The starting design is a helical minibinder of 73 residues that sits against its target, an archaeal TIGR00295 family protein, mainly through its first and fourth helices.

Starting design: MTEEEKELYKRIMKEEEEAIELYEKGEFPYSKKKGKKVFEIVEEKGGFKYLMELPLPLRFNFQIYVYEVFVLR

Target: MRLSFNESIELLKNAGAHESVINHCLMVSRKSAEIAEKILKNGYKVNVKLCQIGGLLHDIGRAKTHTIFHGVEGAELLKDYPELASIAKRHIGGGITEKEAVIIGLPAEDYQPVTLEEKIVCYADKLVQGEKFADSADDEIKKLSKKLGKNHPSIKRLKKIESELKELMK

Folding the sequences together gives this model.
């Protein structure tokens, strides 16, 4: 991965991302790097730089659309950087299964986070609340539970990601 | 994707942008119950192709439901 922090900011600006999107991405970048550093310090293999830049660029697709399509639009904008593109397209919610993608109208493929770095960015995104960080995804899970019911697969996927990462951060 | 699939993709994305814009302005009478029901029917009928057979108001309820469920604002 060969994209610096400053080059990534310029990429966001040149794509046409609004200031509020850039500010959100900066927050996710910081949280993603923090989580990755903690996991690395605990002895686990993780690419901190990829988490930092992946967090910064995860929402670049919002320069094109704010719909469910912003993940795949972001991946297209990042096509020269496959690991970053993968983070961007797999970050929405707790991931989107291929069956869900077919229902929704996304290209028919799996959009669940697979790598540790992808899971870290996906999770960090759920911890950012405007200009503040939450300690857990509880608020997001409460919102989803009201909309979907407590046992919905999307909620289960998010809880599983959180549980995995918290174990690695102990 | 085929050329037909590419054109459908672009139309869907534009339509979802319109639905979200109206929703955030409070100009569309979104119903969570209706959105969830349409989502379940579309899932049962085999997915997105069935959605495109529905009237625009039902498609907007579906699209806003997807936005609220998956996009997480």
């Amino acid at each position: 991965m060969r994209l610096s922090f400053n080059e990534s900011i310029e990429l966001l600006k040149n794509a046409g991302a609004h200031e509020s999107v850039i500010n959100h991405c900066l927050m996710v970048s910081r949280k993603s790097a923090e989580i990755a550093e903690k996991i690395l310090k605990n002895g686990y293999k993780v690419n901190v730089k990829l988490c930092q830049i992946g967090g910064l660029l995860h929402d670049i697709g919002r320069a094109k659309t704010h719909t469910i399509f912003h993940g795949v639009e972001g991946a297209e904008l990042l096509k020269d950087y496959p690991e970053l593109a993968s983070i961007a397209k797999r970050h929405i919610g707790g991931g989107i299964t291929e069956k869900e993608a077919v229902i929704i109208g996304l290209p028919a493929e799996d959009y669940q986070p697979v790598t540790l770095e992808e899971k870290i960015v996906c999770y960090a995104d759920k911890l950012v609340q405007g200009e503040k960080f939450a300690d857990s995804a509880d608020d997001e899970i409460k919102k989803l539970s009201k909309k979907l019911g407590k046992n919905h697969p999307s909620i289960k996927r998010l809880k599983k990601i959180e549980s995995e990462l918290k174990e690695l951060m102990k | 994707m085929t050329e037909e699939e590419k054109e459908l993709y672009k139309r869907i994305m534009k339509e979802e942008e319109e639905a979200i814009e109206l929703y955030e302005k409070g100009e569309f009478p979104y119903s969570k119950k209706k959105g969830k029901k349409v989502f379940e029917i579309v899932e049962e009928k085999g997915g997105f192709k069935y959605l495109m057979e529905l009237p625009l108001p039902l498609r907007f309820n579906f699209q806003i439901y997807v936005y609220e469920v998956f996009v997480l604002r």

The binder's first helix lies along target residues Thr65 to Glu73. Its middle helices meet target Val102 to Gly105, and its fourth reaches target Ile68, Ile104 and Leu148. All structures and binding outcomes here are computed, not measured. Each trial makes one replacement in the binder and is compared with the reference, the best design so far.

Is Glu68Val, replacing a fourth-helix glutamate that rests on target Lys147, a gain or a loss for binding? Seemingly a large loss, as predicted. The variant cannot be reliably placed on the target. Valine may be too short to reach the lysine, and it lacks a complementary charge.

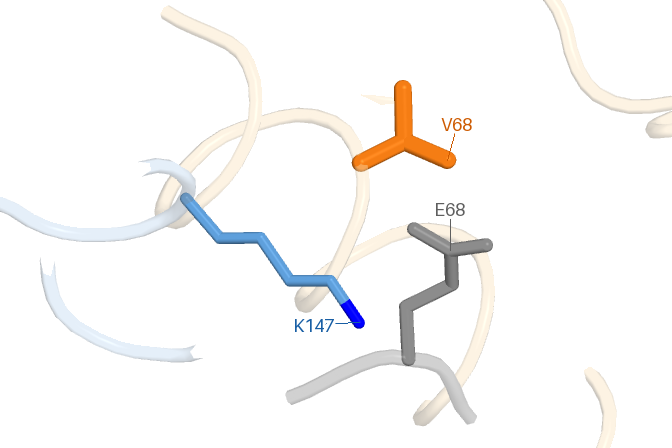
Glu68Val laid onto the reference pose near target Lys147, with the old side chain gray, the new one orange and the target blue. Dashes in these pictures mark polar contacts in a single prediction; the description keeps to bonds found in a majority of the models.

Binder Phe70, in the fourth helix, touches target Ile68, Ile96, Glu100 and Ile104 and shares a backbone hydrogen bond with target Gly93. Is Phe70Trp harmful or helpful to the complex? Very harmful, the prediction says. No dependable arrangement emerges, perhaps because the larger ring overfills this mostly hydrophobic site.

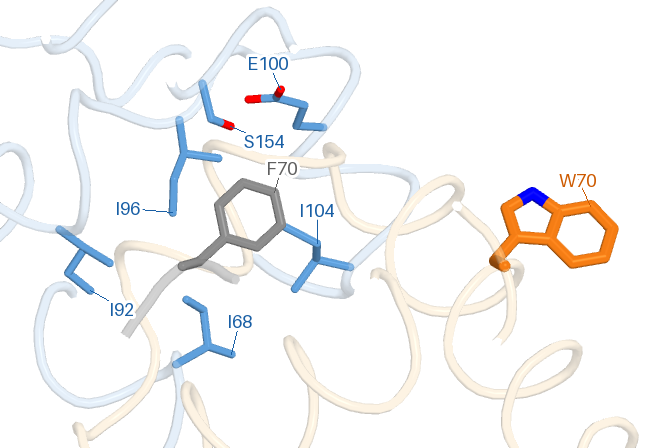
Phe70Trp overlaid on the reference pose, among target Ile68, Ile96, Glu100 and Ile104.

Does Gly47Trp, at a loop glycine that grazes target Val102 and Ile103, make a better binder than the reference? No, it is predicted to be far poorer. Its placement is uncertain, and the loop may need glycine's small size or backbone freedom.

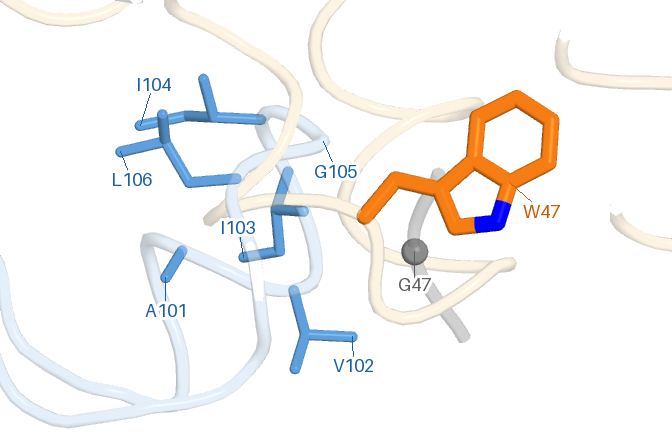
Gly47Trp overlaid on the reference pose, beside target Ala101 to Leu106.

Binder Phe39, in the second helix, leans on target Ile103. Where does Phe39Thr stand in predicted binding? Far behind the reference. It finds no convincing position, and a small polar threonine probably cannot supply the ring's hydrophobic surface.

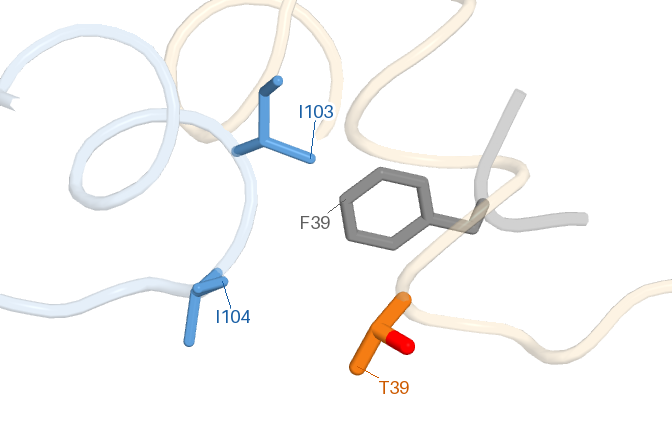
Phe39Thr on the reference pose, with target Ile103 and Ile104.

What happens to binding with Phe62Tyr, which alters a fourth-helix ring lying against target Ile103 and Ile104? It is expected to fall sharply. The modelled complex becomes unreliable, possibly because the added hydroxyl would be buried without a hydrogen-bond partner.

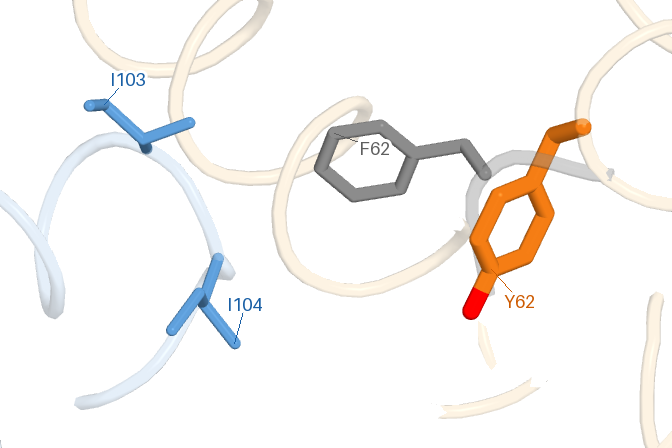
Phe62Tyr superimposed on the reference pose, beside target Ile103 and Ile104.

Weaker or stronger: the binder with Glu68Leu, again replacing the glutamate against target Lys147? Much weaker, by prediction. No clear binding arrangement results. Leucine reaches farther than valine yet fares badly too, suggesting that charge or polarity matters here.

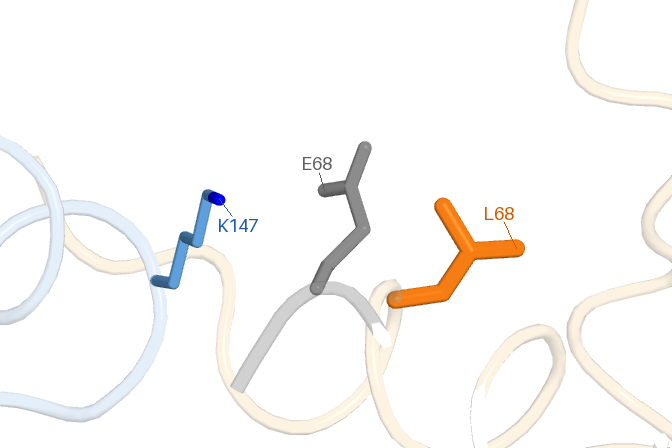
Glu68Leu on the reference pose, near target Lys147.

Binder Glu16, in the first helix, contacts target Thr67 and Ile68. Is Glu16Ser a gain or a loss? A large predicted gain, and this variant becomes the reference. Ser16 keeps only the contact with target Thr67. Elsewhere, binder Phe62, Tyr65 and Phe70 lose touch with target Ile104, Leu148 and Ile96, respectively. These losses do not explain the gain, but serine may spare the cost of confining a long, charged side chain.

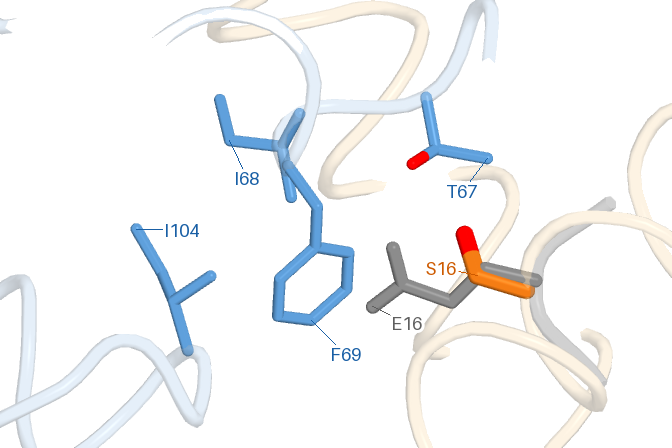
Glu16Ser with target Thr67, Ile68, Phe69 and Ile104.

Is Pro29Lys, at a loop position with no consistent target contact, harmful or helpful? Very harmful in the computed complex, which no longer has a dependable geometry. Contacts offer no explanation, though proline's rigidity may help position the neighboring helices.

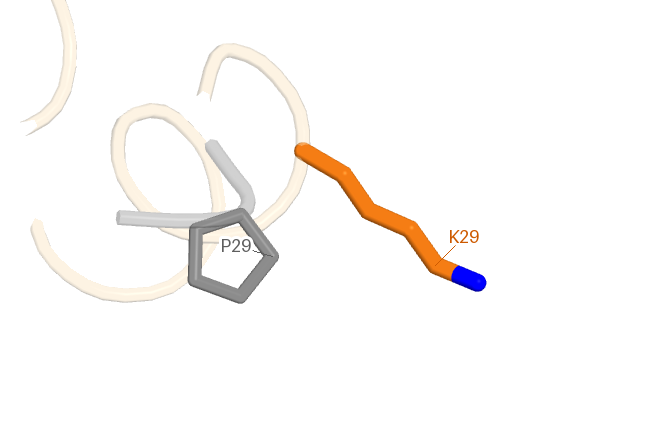
Pro29Lys on the reference pose, with no target residue close enough to draw.

Binder Phe70 now rests on target Ile68 and Ile104. Does Phe70Asn make a better binder? No, a far poorer one is predicted, with no trustworthy placement. Taken with the tryptophan trial, this suggests that the isoleucines suit a nonpolar group of about phenylalanine's size.

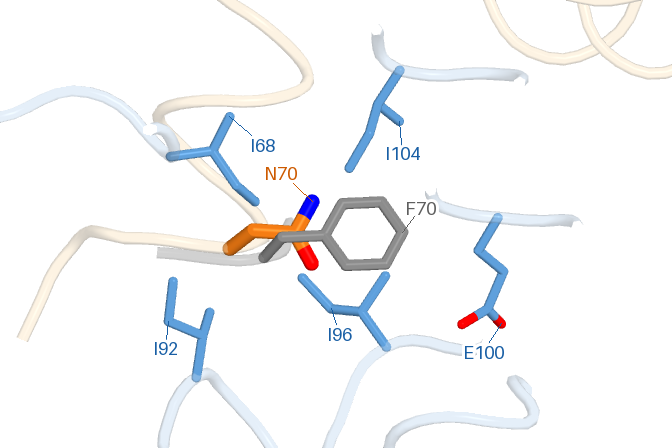
Phe70Asn among target Ile68, Ile92, Ile96, Glu100 and Ile104.

Where does Phe62Ile stand, replacing a ring that now contacts target Ile103 alone? Far behind the reference in predicted binding. Its position on the target is unresolved. Since neither tyrosine nor isoleucine serves, the site may need a side chain that is both flat and fully nonpolar.

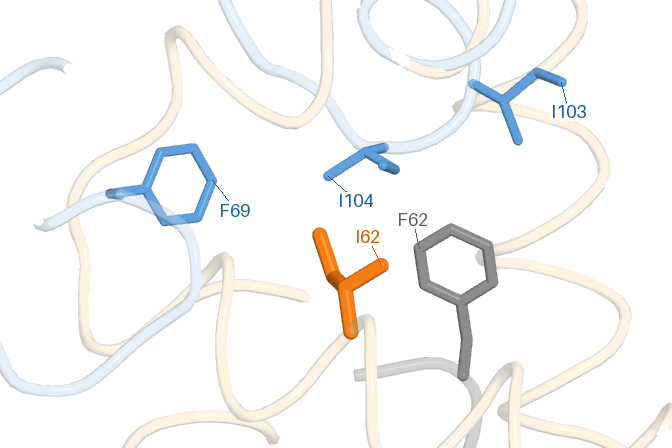
Phe62Ile overlaid on the reference pose, near target Phe69, Ile103 and Ile104.

Binder Glu43, in the second helix, lies against target Ile103. What happens to binding with Glu43Met? It is predicted to drop steeply. Methionine keeps that contact and binder Phe70 regains target Ile96, but the backbone hydrogen bond between binder Phe48 and target Val102 disappears. Losing that bond may outweigh the extra packing.

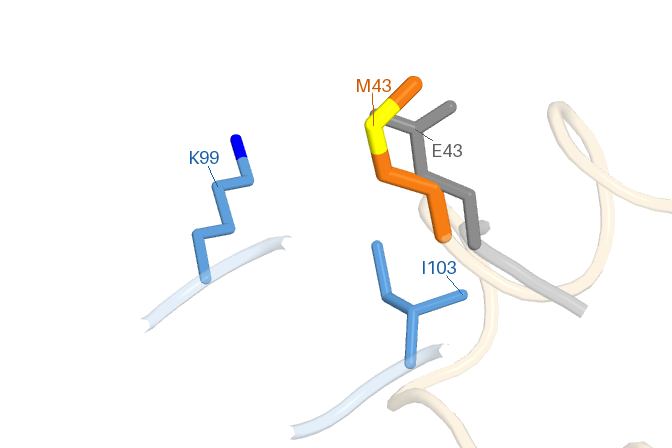
Glu43Met beside target Lys99 and Ile103.

Weaker or stronger: the binder with Glu43Tyr, changing the same neighbor of target Ile103? Much weaker, as computed. This variant has no reliable placement. Both replacements remove a negative charge and add nonpolar bulk, which this edge of the interface may tolerate poorly.

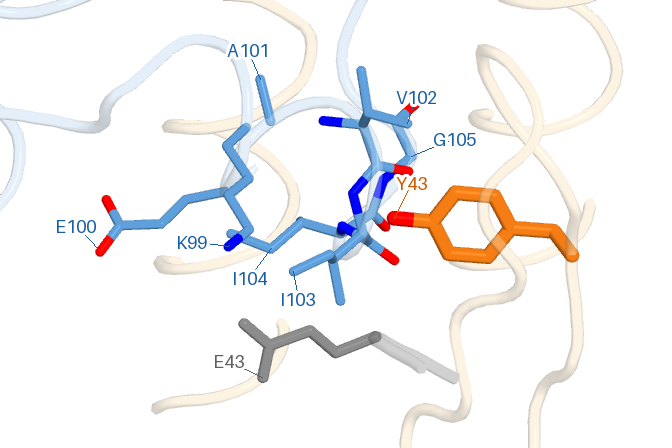
Glu43Tyr on the reference pose, along target Lys99 to Gly105.

Binder Val66, in the fourth helix, bridges target Ile68 and Ile104. Is Val66Met a gain or a loss? Seemingly a large loss in modelled binding. Methionine holds target Ile104 but loses Ile68, while binder Glu17 and Phe70 add contacts with target Thr65 and Ile96, respectively. Compact, branched valine probably fits between the two isoleucines better than a long, flexible chain.

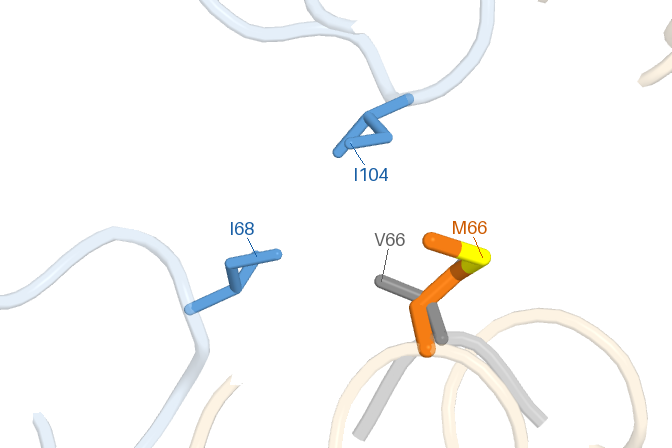
Val66Met with target Ile68 and Ile104.

Is Ser16Thr, which adds a methyl group to the serine against target Thr67, harmful or helpful? Very harmful, by prediction. The binder cannot be positioned with confidence. With both glutamate and threonine well behind serine, space here seems tight.

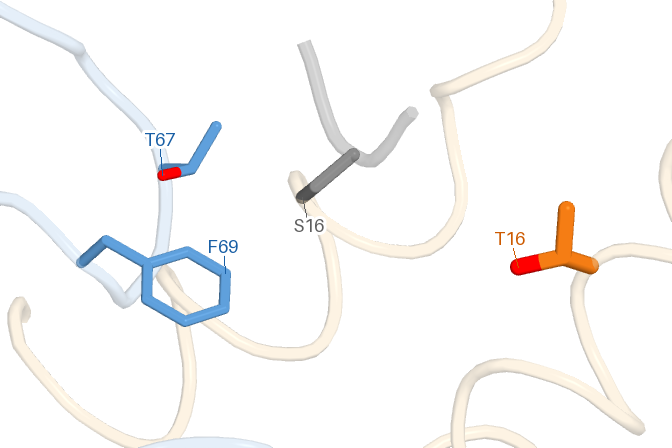
Ser16Thr superimposed on the reference pose, near target Thr67 and Phe69.

Binder Ile12, in the first helix, presses against target Phe69. Does Ile12Gly make a better binder? Yes, a far better one in the prediction, and it becomes the reference, with Ser16 retained. Gly12 only brushes target Phe69, so no new contact explains the result. Glycine usually destabilizes helices, but removing the side chain may let this one settle more comfortably over the target's ring.

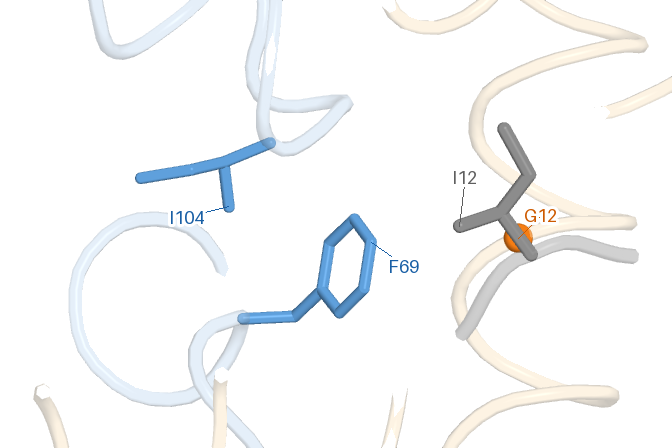
Ile12Gly beside target Phe69 and Ile104.

Where does Tyr67Thr stand, replacing a fourth-helix tyrosine that just reaches target His66? Behind the reference in predicted binding. Threonine skims target His66, Thr67 and Ile68, while binder Ile20 loses its contact with target Thr67. The glancing contacts probably do not repay that loss.

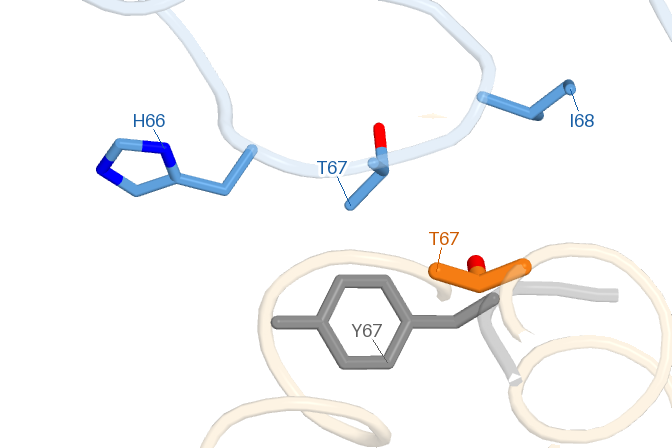
Tyr67Thr with target His66, Thr67 and Ile68.

Binder Tyr9, in the first helix, nestles against target Phe69, Val72, Glu73 and Pro107 and hydrogen-bonds to that glutamate. What happens to binding with Tyr9Ile? It is expected to go down sharply. Isoleucine reaches only target Pro107, and the likely cost is losing both the ring's broad packing and the hydroxyl's hydrogen bond.

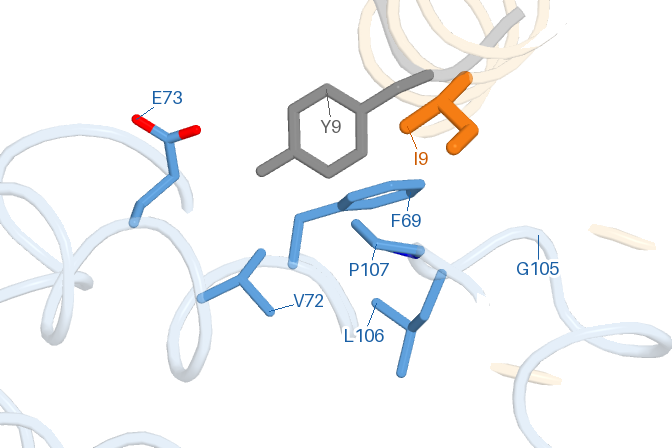
Tyr9Ile among target Phe69, Val72, Glu73 and Pro107.

The best design of the series carries Glu16Ser and Ile12Gly. It ranks far above the start in predicted binding, and its interface is modelled with confidence.

Final design: MTEEEKELYKRGMKESEEAIELYEKGEFPYSKKKGKKVFEIVEEKGGFKYLMELPLPLRFNFQIYVYEVFVLR

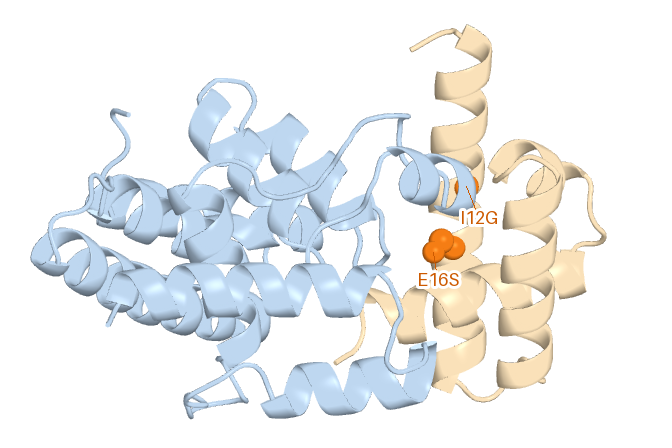
The final complex, with the target pale blue, the binder pale orange and the replacements Ile12Gly and Glu16Ser marked by orange spheres.

Against this target, the predictions favor closely fitted nonpolar side chains over target Ile68, Ile103 and Ile104: phenylalanine at binder positions 39, 62 and 70, and valine at 66. Binder Phe48 and Val71 also cover this patch, though neither is varied. Larger, smaller or more polar substitutes fare badly wherever they are tried among these positions.

Along the first helix, the predictions favor tyrosine at 9, for its packing and its hydrogen bond to target Glu73, and very small residues facing target Phe69 and Thr67: glycine at 12 and serine at 16. Binder Met13, Glu17 and Ile20 complete that face. At the far end of the chain, binder Arg73 forms a salt bridge with target Asp125, a contact whose contribution is untested.

Around these contacts, the predictions favor keeping glutamate at binder positions 43 and 68, tyrosine at 67, and the loop residues Pro29 and Gly47. They argue against swapping those glutamates for hydrophobic residues, adding bulk at 12 or 16, or assuming that more contact means a better design.